Reworking an antibody Fv against Cx9C motif-containing protein 4

The starting design is an antibody Fv that sits on a largely helical surface of mitochondrial Cx9C motif-containing protein 4 from Clavispora lusitaniae, mainly through its heavy chain. Nothing here is measured: the structures are predicted, and each effect on binding is a model's judgement of the interface.

Target: MSKPESCDENACKPFACAIQDCLIENGYNESKCTKAIDNLYKCCKQFYEENGPDAASVCCPKFNLLQLKLKQRSLGKIDAELIQSRK

Starting design: VH: QVQLQQSGPRLVRPSQTLSLTCAISGDSIDSSGTTWSWIRQSPSRGLEWLGRTYVGVITLDDYAVSVKSRITVNPDTSRNQFTLQLNSVTPEDTALYYCARFSSSDERSGGPFDYWGQGTLVTVSS VL: QSALTQPASVSGSPGQSITISCTGTSSDILKADYYSWYQQHPDKAPKVLLYEVSKRASGVSSRFSGSKSGNTASLTISGLQAEDQADYHCSSLAKNGNYVFGGGTKLTVL

In silico complex, binder last:
Amino acid sequence: MSKPESCDENACKPFACAIQDCLIENGYNESKCTKAIDNLYKCCKQFYEENGPDAASVCCPKFNLLQLKLKQRSLGKIDAELIQSRK
Amino acid sequence: QVQLQQSGPRLVRPSQTLSLTCAISGDSIDSSGTTWSWIRQSPSRGLEWLGRTYVGVITLDDYAVSVKSRITVNPDTSRNQFTLQLNSVTPEDTALYYCARFSSSDERSGGPFDYWGQGTLVTVSS
Amino acid sequence: QSALTQPASVSGSPGQSITISCTGTSSDILKADYYSWYQQHPDKAPKVLLYEVSKRASGVSSRFSGSKSGNTASLTISGLQAEDQADYHCSSLAKNGNYVFGGGTKLTVL
Repeated sequence: MSKPESCDENACKPFACAIQDCLIENGYNESKCTKAIDNLYKCCKQFYEENGPDAASVCCPKFNLLQLKLKQRSLGKIDAELIQSRK
Repeated sequence: QVQLQQSGPRLVRPSQTLSLTCAISGDSIDSSGTTWSWIRQSPSRGLEWLGRTYVGVITLDDYAVSVKSRITVNPDTSRNQFTLQLNSVTPEDTALYYCARFSSSDERSGGPFDYWGQGTLVTVSS
Repeated sequence: QSALTQPASVSGSPGQSITISCTGTSSDILKADYYSWYQQHPDKAPKVLLYEVSKRASGVSSRFSGSKSGNTASLTISGLQAEDQADYHCSSLAKNGNYVFGGGTKLTVL
């Protein structure tokens, strides 16, 4: 029924689908879905660590936003400055 | 103050695509805990939710089963607006179309659909 | 056919209390605590009154109250006033992810 069909080729699609399911179940009350959102953030952290800060995925926030969210949620950080400096 | 301003043609011929735009002011389309919907109203069917877009940690879209094969709701974050496209319309699609904001009750007091556009009466006839 | 059933009309006199019912089938309702109520005056967009069964939207008079028993939500308007004459719509989140609305109830004051 619903998105995210556009991210079929992304390893993080199951986590995006879990967020959608949680939002539907909870009347789109995002505050009841923080665990599902954190799981997506963890998946997207790995995506950027493997593919670099300039990579793109429809299932993931942009690199800089994800880095901020990871810090705010105490989920680690991506070492984007080190990766970027060695390119 | 949040305002939703609708635009788009009021007369559409059968088999064509109905296209409407909802411009948002006083809020952001990616505002936390919100989704953005199209809802229509007709004498025979009353209020009918058509679909929504959620612009948050990711972008998600969800559509009513009755129109799923014909509908697209697209956010445009750079213009702070979202659109409705309904393909292959028939006279049964004649209705007053509204855009509306859905807000999470705990973080944004105001209820599920707390701000509505002015409405656009769309007639589908040959 | 709506998954939420409302009476077509109700009426009352100024000062009275009235109740509008909204009954859903259990198979079409995902969660009972997502019933909402909207007031709609002629030629105006709907305005939210209540959400999550009984929570009042900002600026809504305490004369409007909500409750639920089983699959039936109720909107009660106490101290009925002439300006309460309007259409009233209930809604909920259905099992399939759709938002659903009842058919609406026309309230006539006197």

Numbering runs sequentially along each chain. Binder residues carry the prefix H: or L:, and unprefixed residues belong to the target.

CDR-H2 makes most of the initial contact. H:Val57 lies against Ile37 and Tyr41, H:Ile58 against Leu40, Cys59 and Cys60, H:Leu60 against Gln20 and H:Asp61 against Lys3. H:Tyr54 touches Leu23 and hydrogen-bonds to Glu30. H:Thr35 and H:Arg52 meet the loop residue Tyr28, while L:Leu93 rests on Ile24. Each step modifies the reference, the best design so far.

The first step, L:Y34F, leaves predicted binding about the same. The tyrosine only grazes Glu25, and the phenylalanine has no steady partner, so the hydroxyl seems dispensable here. The pose shifts, bringing H:Val57 and H:Ile58 onto Ile19, but the starting design remains the reference.

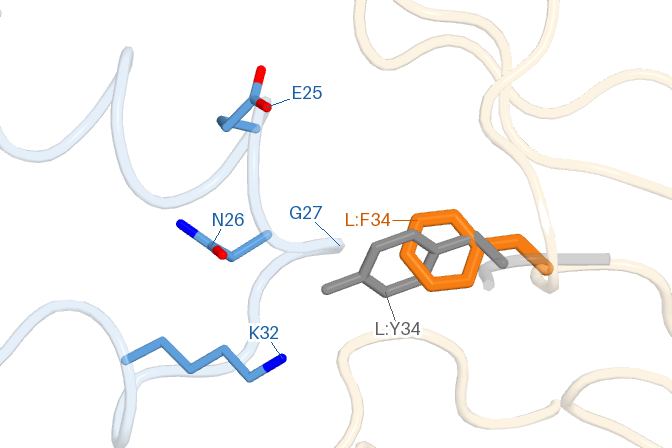
L:Y34F, with the old side chain gray, the new one orange, and target residues Glu25, Asn26, Gly27 and Lys32 blue. The close-ups each come from a single predicted structure, whose polar contacts are dashed; the text follows the consensus of the predictions, so the two can differ.

With H:V57F/H:E107L/L:L93W, binding drops, according to the model. Two aliphatic contacts, H:Val57 on Ile37 and Tyr41 and L:Leu93 on Ile24, become bulky aromatics, while H:Glu107 has no stable contact to lose. Crowding is plausible, but the variant cannot be placed reliably enough to tell.

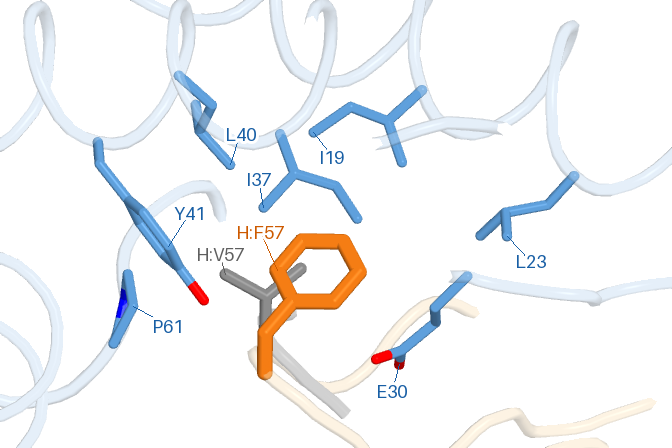
H:V57F among target residues including Ile37, Leu40 and Tyr41.

The model suggests that L:K31H leaves affinity lower than before. This CDR-L1 lysine only brushes Glu25, though its charge may favor that acidic neighbor. The histidine variant has no dependable pose, so contacts cannot settle the cause.

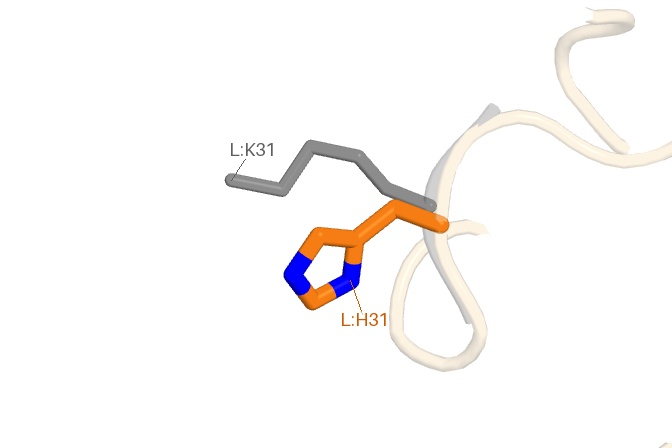
L:K31H, with the old binder laid onto the new pose and no target residue close enough to draw.

In prediction, H:R52I/H:V57E/L:Y99L seems to hurt binding badly. It removes the arginine lying on Tyr28 and puts a carboxylate where valine meets Ile37 and Tyr41; L:Tyr99 has no regular target partner. Burying a charge on that hydrophobic patch would be costly, although the new pose is too uncertain to confirm this.

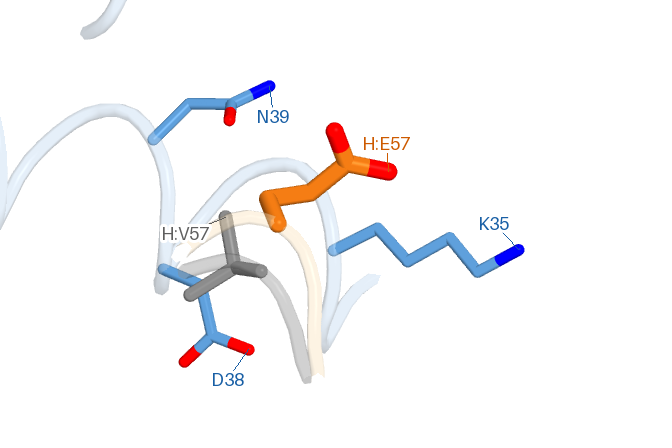
H:V57E with Lys35, Asp38 and Asn39, the old binder overlaid on the new pose.

Modelled against the target, H:R52W/H:E107A/L:Y34G comes out about level with the reference. The tryptophan keeps only a trace of the arginine's contact with Tyr28, H:Ala107 newly meets Gly27, and L:Gly34 gives up a faint touch on Glu25. The Fv docks differently, so this says little about what the original pose tolerates.

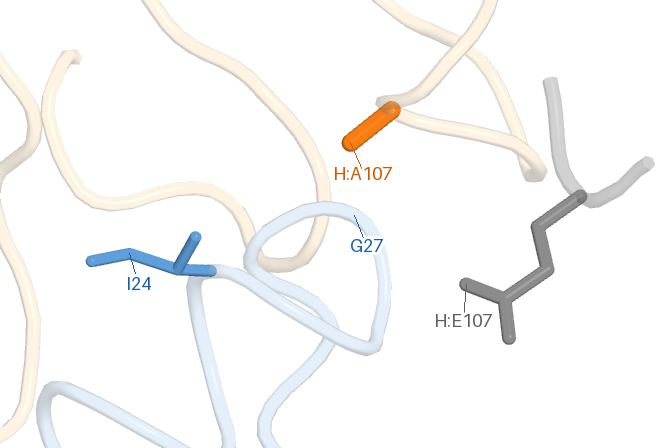
H:E107A with Ile24 and Gly27, the old binder overlaid on the new pose.

For H:T35I/H:D61E/H:F102L, the model returns impaired binding. H:Ile35 stays on Tyr28, and neither residue at H:102 engages the target steadily. The lengthened acid at H:61 leaves Lys3 and hardly reaches Gln20. That loss may matter, but the pose also shifts and picks up other contacts, which obscures the cause.

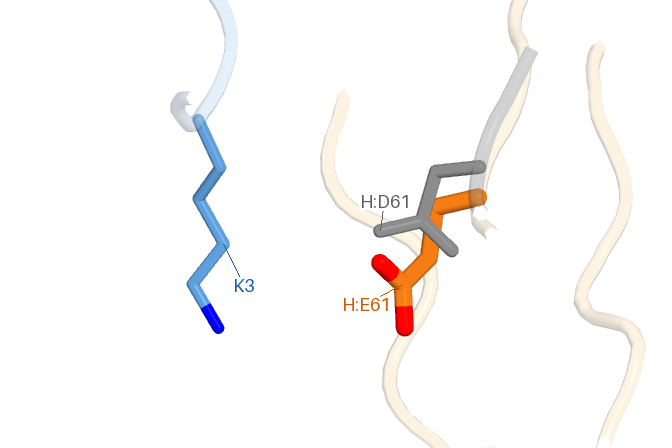
H:D61E beside Lys3.

Next is L:Y99E, and predicted binding rises. Neither tyrosine nor glutamate at this CDR-L3 position holds a target contact, but H:Ser109 gains a hydrogen bond to Lys32. The benefit is presumably indirect, perhaps through the way CDR-H3 settles. This variant becomes the reference.

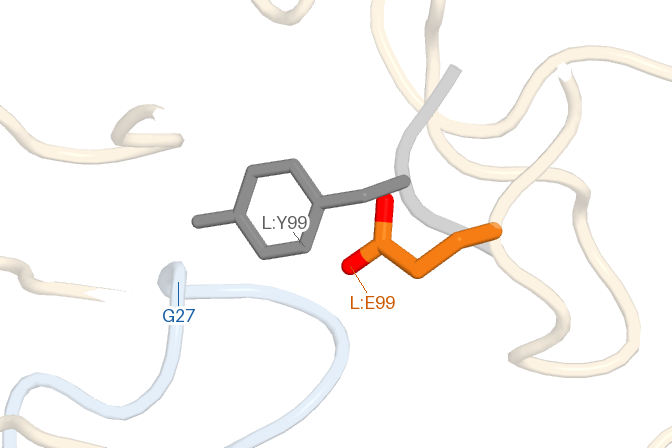
L:Y99E shown with Gly27.

The model suggests that H:T35E/H:S104Q/L:K31Q leaves affinity roughly where it was. The pose, however, is different. H:35 trades Tyr28 for Leu65 and a salt bridge with Lys69, H:104 trades a hydrogen bond to the Gly27 backbone for contact with Asn64, and L:31 moves from the edge of Glu25 and Asn26 to Lys71. The new arrangement offers no clear advantage and is not kept.

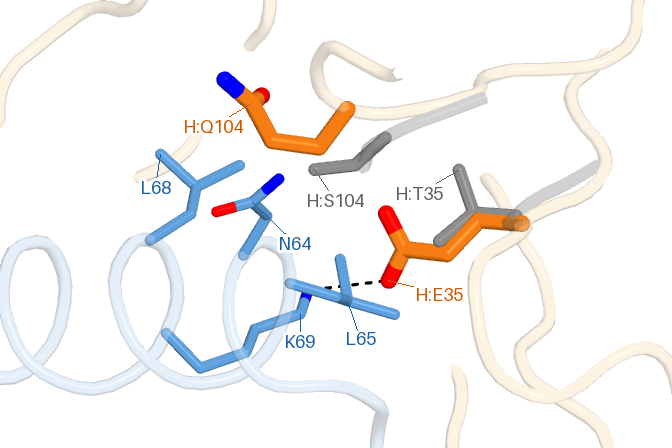
H:S104Q/H:T35E with Asn64, Leu65, Leu68 and Lys69, the old binder overlaid on the new pose.

H:G33F/L:L30R/L:G97V appears to do large harm to predicted binding. Locally it looks productive: where glycine skims Tyr28, H:Phe33 lies on Glu30 and Ser31, and L:Arg30 turns a marginal contact into a hydrogen bond to the Glu25 backbone. L:97 stays at the fringe of Ile24. But the pose shifts, breaking the bond from H:Arg52 to Tyr28 and taking H:Ile58 off Leu40 and H:Phe102 off Gly27. Those losses probably outweigh the gains.

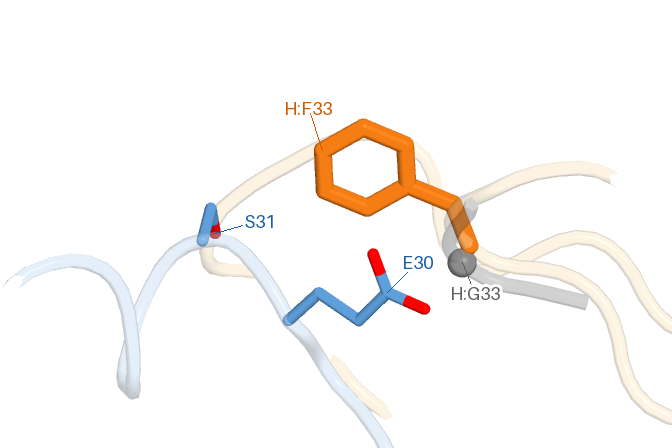
H:G33F with Glu30 and Ser31, the old binder overlaid on the new pose.

The calculation places H:F102G/H:S105E/L:L30I below the reference. Glycine removes the ring that covers Gly27 and Tyr28, and the other two positions lose their light contacts, H:105 with Asn29 and L:30 with Ile24 and Glu25. As the pose shifts, the hydrogen bonds from H:Arg52 to Tyr28 and H:Ser109 to Lys32 also go. The missing ring is a likely contributor, though it is not tested alone.

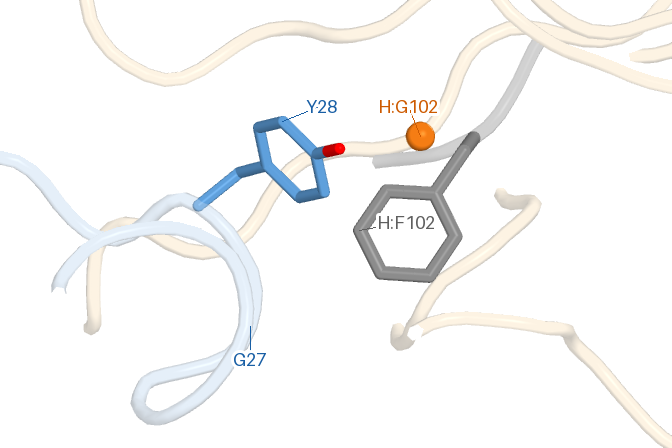
H:F102G beside Gly27 and Tyr28.

For H:V57I, the model returns essentially unaltered binding. Isoleucine sits on Ile37 and Tyr41 just as valine does, so there seems to be room for one more carbon but little reward. Elsewhere a few contacts form while H:Ser104 loses its bond to Gly27. Valine stays.

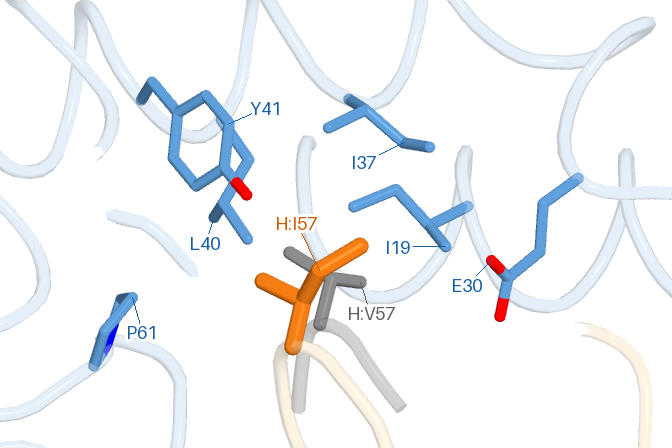
H:V57I among target residues including Ile37, Leu40 and Tyr41.

With H:G56H/L:L30Y/L:K31H, binding rises in the model. H:His56 lies against Glu30, which glycine scarcely reaches, and L:His31 makes fuller contact with Glu25 than lysine does. L:Tyr30 loses the leucine's faint contacts. H:Ile58 adds Cys59 and Pro61 and the H:Gly33 backbone bonds to Glu30, although the bond to Lys32 disappears. Polar histidine rings plausibly suit these two glutamates, but L:K31H alone was unfavorable in the starting design, so either context matters or its companions compensate. All three substitutions enter the reference.

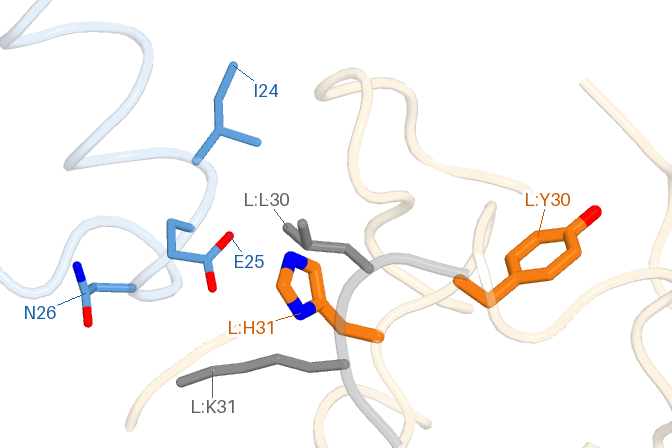
L:K31H/L:L30Y with Ile24, Glu25 and Asn26.

The model suggests that H:V57Y/H:I58M/H:S105R leaves affinity lower. The tyrosine keeps Ile37 and Tyr41 and adds Glu30 and a hydrogen bond to Arg73. However, methionine loses the isoleucine's hold on Cys60 and Pro61, and H:105 loses its backbone bond to Asn29. H:His56 also leaves Glu30, and H:Ser104 no longer bonds to Tyr28. The extra reach apparently fails to repay the disturbed fit.

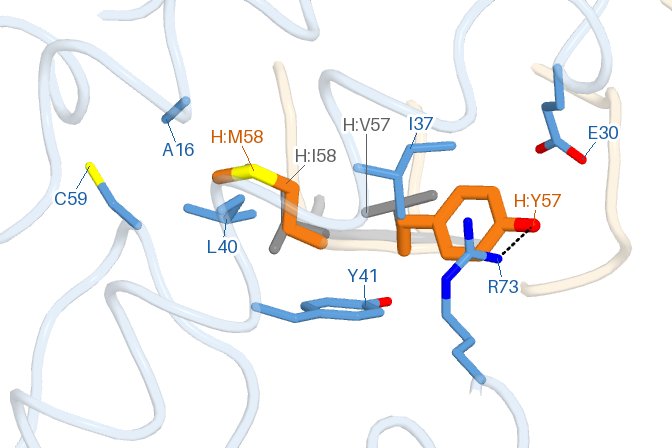
H:I58M/H:V57Y with target residues including Ile37, Leu40, Tyr41, Cys59 and Arg73.

H:S104L/L:N96M/L:G97H seems to hurt computed binding severely. H:Ser104 lies against Tyr28 and hydrogen-bonds to its backbone, whereas leucine, lacking a hydroxyl, only skims the loop. L:Met96 loses a weak touch on Ile24, while L:His97 settles onto Gln20 and Ile24. Although H:Asp106 gains a salt bridge with Lys32, L:Tyr34 no longer rests on Asn26 and Gly27, and a poorer fit around this loop is a reasonable explanation.

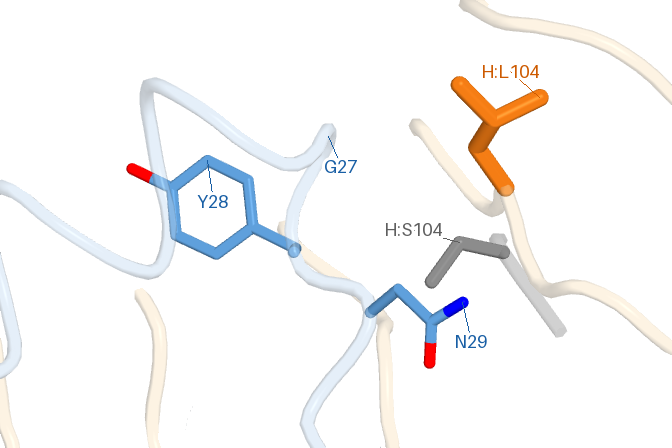
H:S104L beside Gly27, Tyr28 and Asn29.

Modelled against the target, H:L60I/H:D106L/H:G110T falls below the reference. H:Ile60 retains Gln20, but H:106 exchanges a hydrogen bond to Ser31 for contact with Asn29, and H:110 loses its backbone-to-backbone bond with Gly27. Glycine may allow a close approach that the branched threonine cannot. H:Ile58 also slips off Cys59 and Pro61.

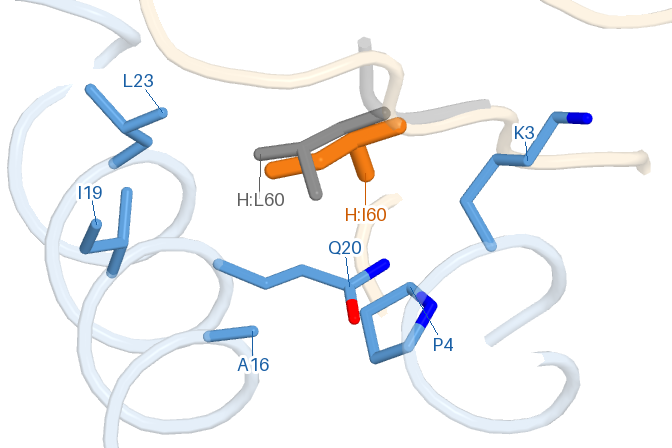
H:L60I with target residues including Ala16, Ile19, Gln20 and Leu23.

For H:G33Y/H:T59R/L:Y34F, the model returns improved binding. H:Tyr33 preserves the glycine's backbone bond to Glu30 and adds a ring against Asn29 and Glu30. L:Phe34 gives up the tyrosine's hydrogen bonds to the Glu25 and Gly27 backbones but still rests on Asn26 and Gly27, and H:Ser109 gains a bond to the Asn26 backbone. H:59 has no stable contact before or after. The new ring may help, but it is not isolated, and phenylalanine there belonged to a much poorer variant with a shifted pose. All three substitutions are kept.

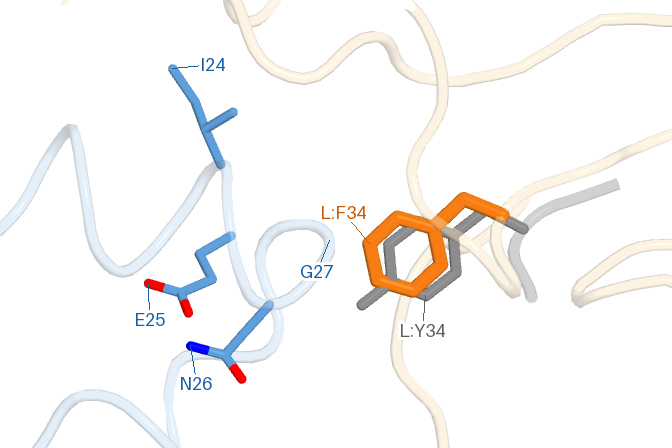
L:Y34F with Ile24, Glu25, Asn26 and Gly27.

The best design overall therefore carries H:G33Y/H:G56H/H:T59R and L:L30Y/L:K31H/L:Y34F/L:Y99E. It is predicted to bind far better than the start, with a confidently modelled interface.

Final design: VH: QVQLQQSGPRLVRPSQTLSLTCAISGDSIDSSYTTWSWIRQSPSRGLEWLGRTYVHVIRLDDYAVSVKSRITVNPDTSRNQFTLQLNSVTPEDTALYYCARFSSSDERSGGPFDYWGQGTLVTVSS VL: QSALTQPASVSGSPGQSITISCTGTSSDIYHADFYSWYQQHPDKAPKVLLYEVSKRASGVSSRFSGSKSGNTASLTISGLQAEDQADYHCSSLAKNGNEVFGGGTKLTVL

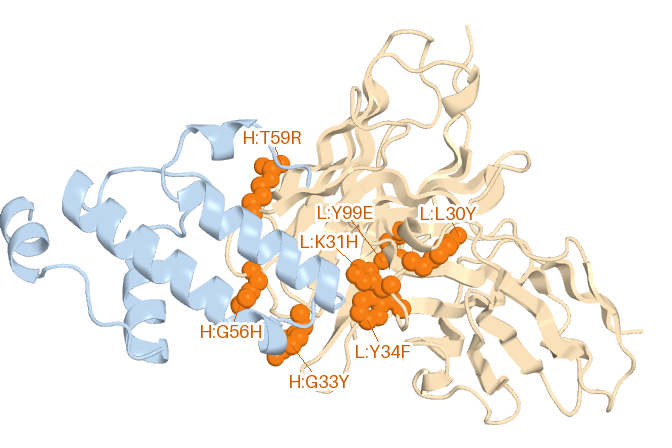
The final complex, with the target pale blue, the binder pale orange and side chains that differ from the start as orange spheres.

The predictions favor a binder that holds two neighboring surfaces. The hydrophobic patch of Ala16, Ile37, Leu40, Tyr41 and Cys59 to Pro61 suits branched aliphatic side chains: valine or isoleucine at H:57 and isoleucine at H:58. The stretch from Glu25 to Glu30 suits rings combined with hydrogen bonds. H:Arg52, H:Tyr54 and H:Phe102 surround Tyr28, the small H:Ser104, H:Ser105, H:Ser109 and H:Gly110 bond along Asn26 to Asn29, and rings at H:33, H:56, L:31 and L:34 line the edges. Glutamate is preferred to tyrosine at L:99, despite making no direct contact.

The predictions disfavor variants that put an aromatic or acidic residue at H:57, remove the ring at H:102, or replace the small loop-binding residues of CDR-H3 with bulkier ones, which at best breaks even in another pose. These warnings come from combined substitutions, so individual blame is uncertain. More generally, new contacts tend to pay in the model when the existing hold on Tyr28 and the hydrophobic patch survives.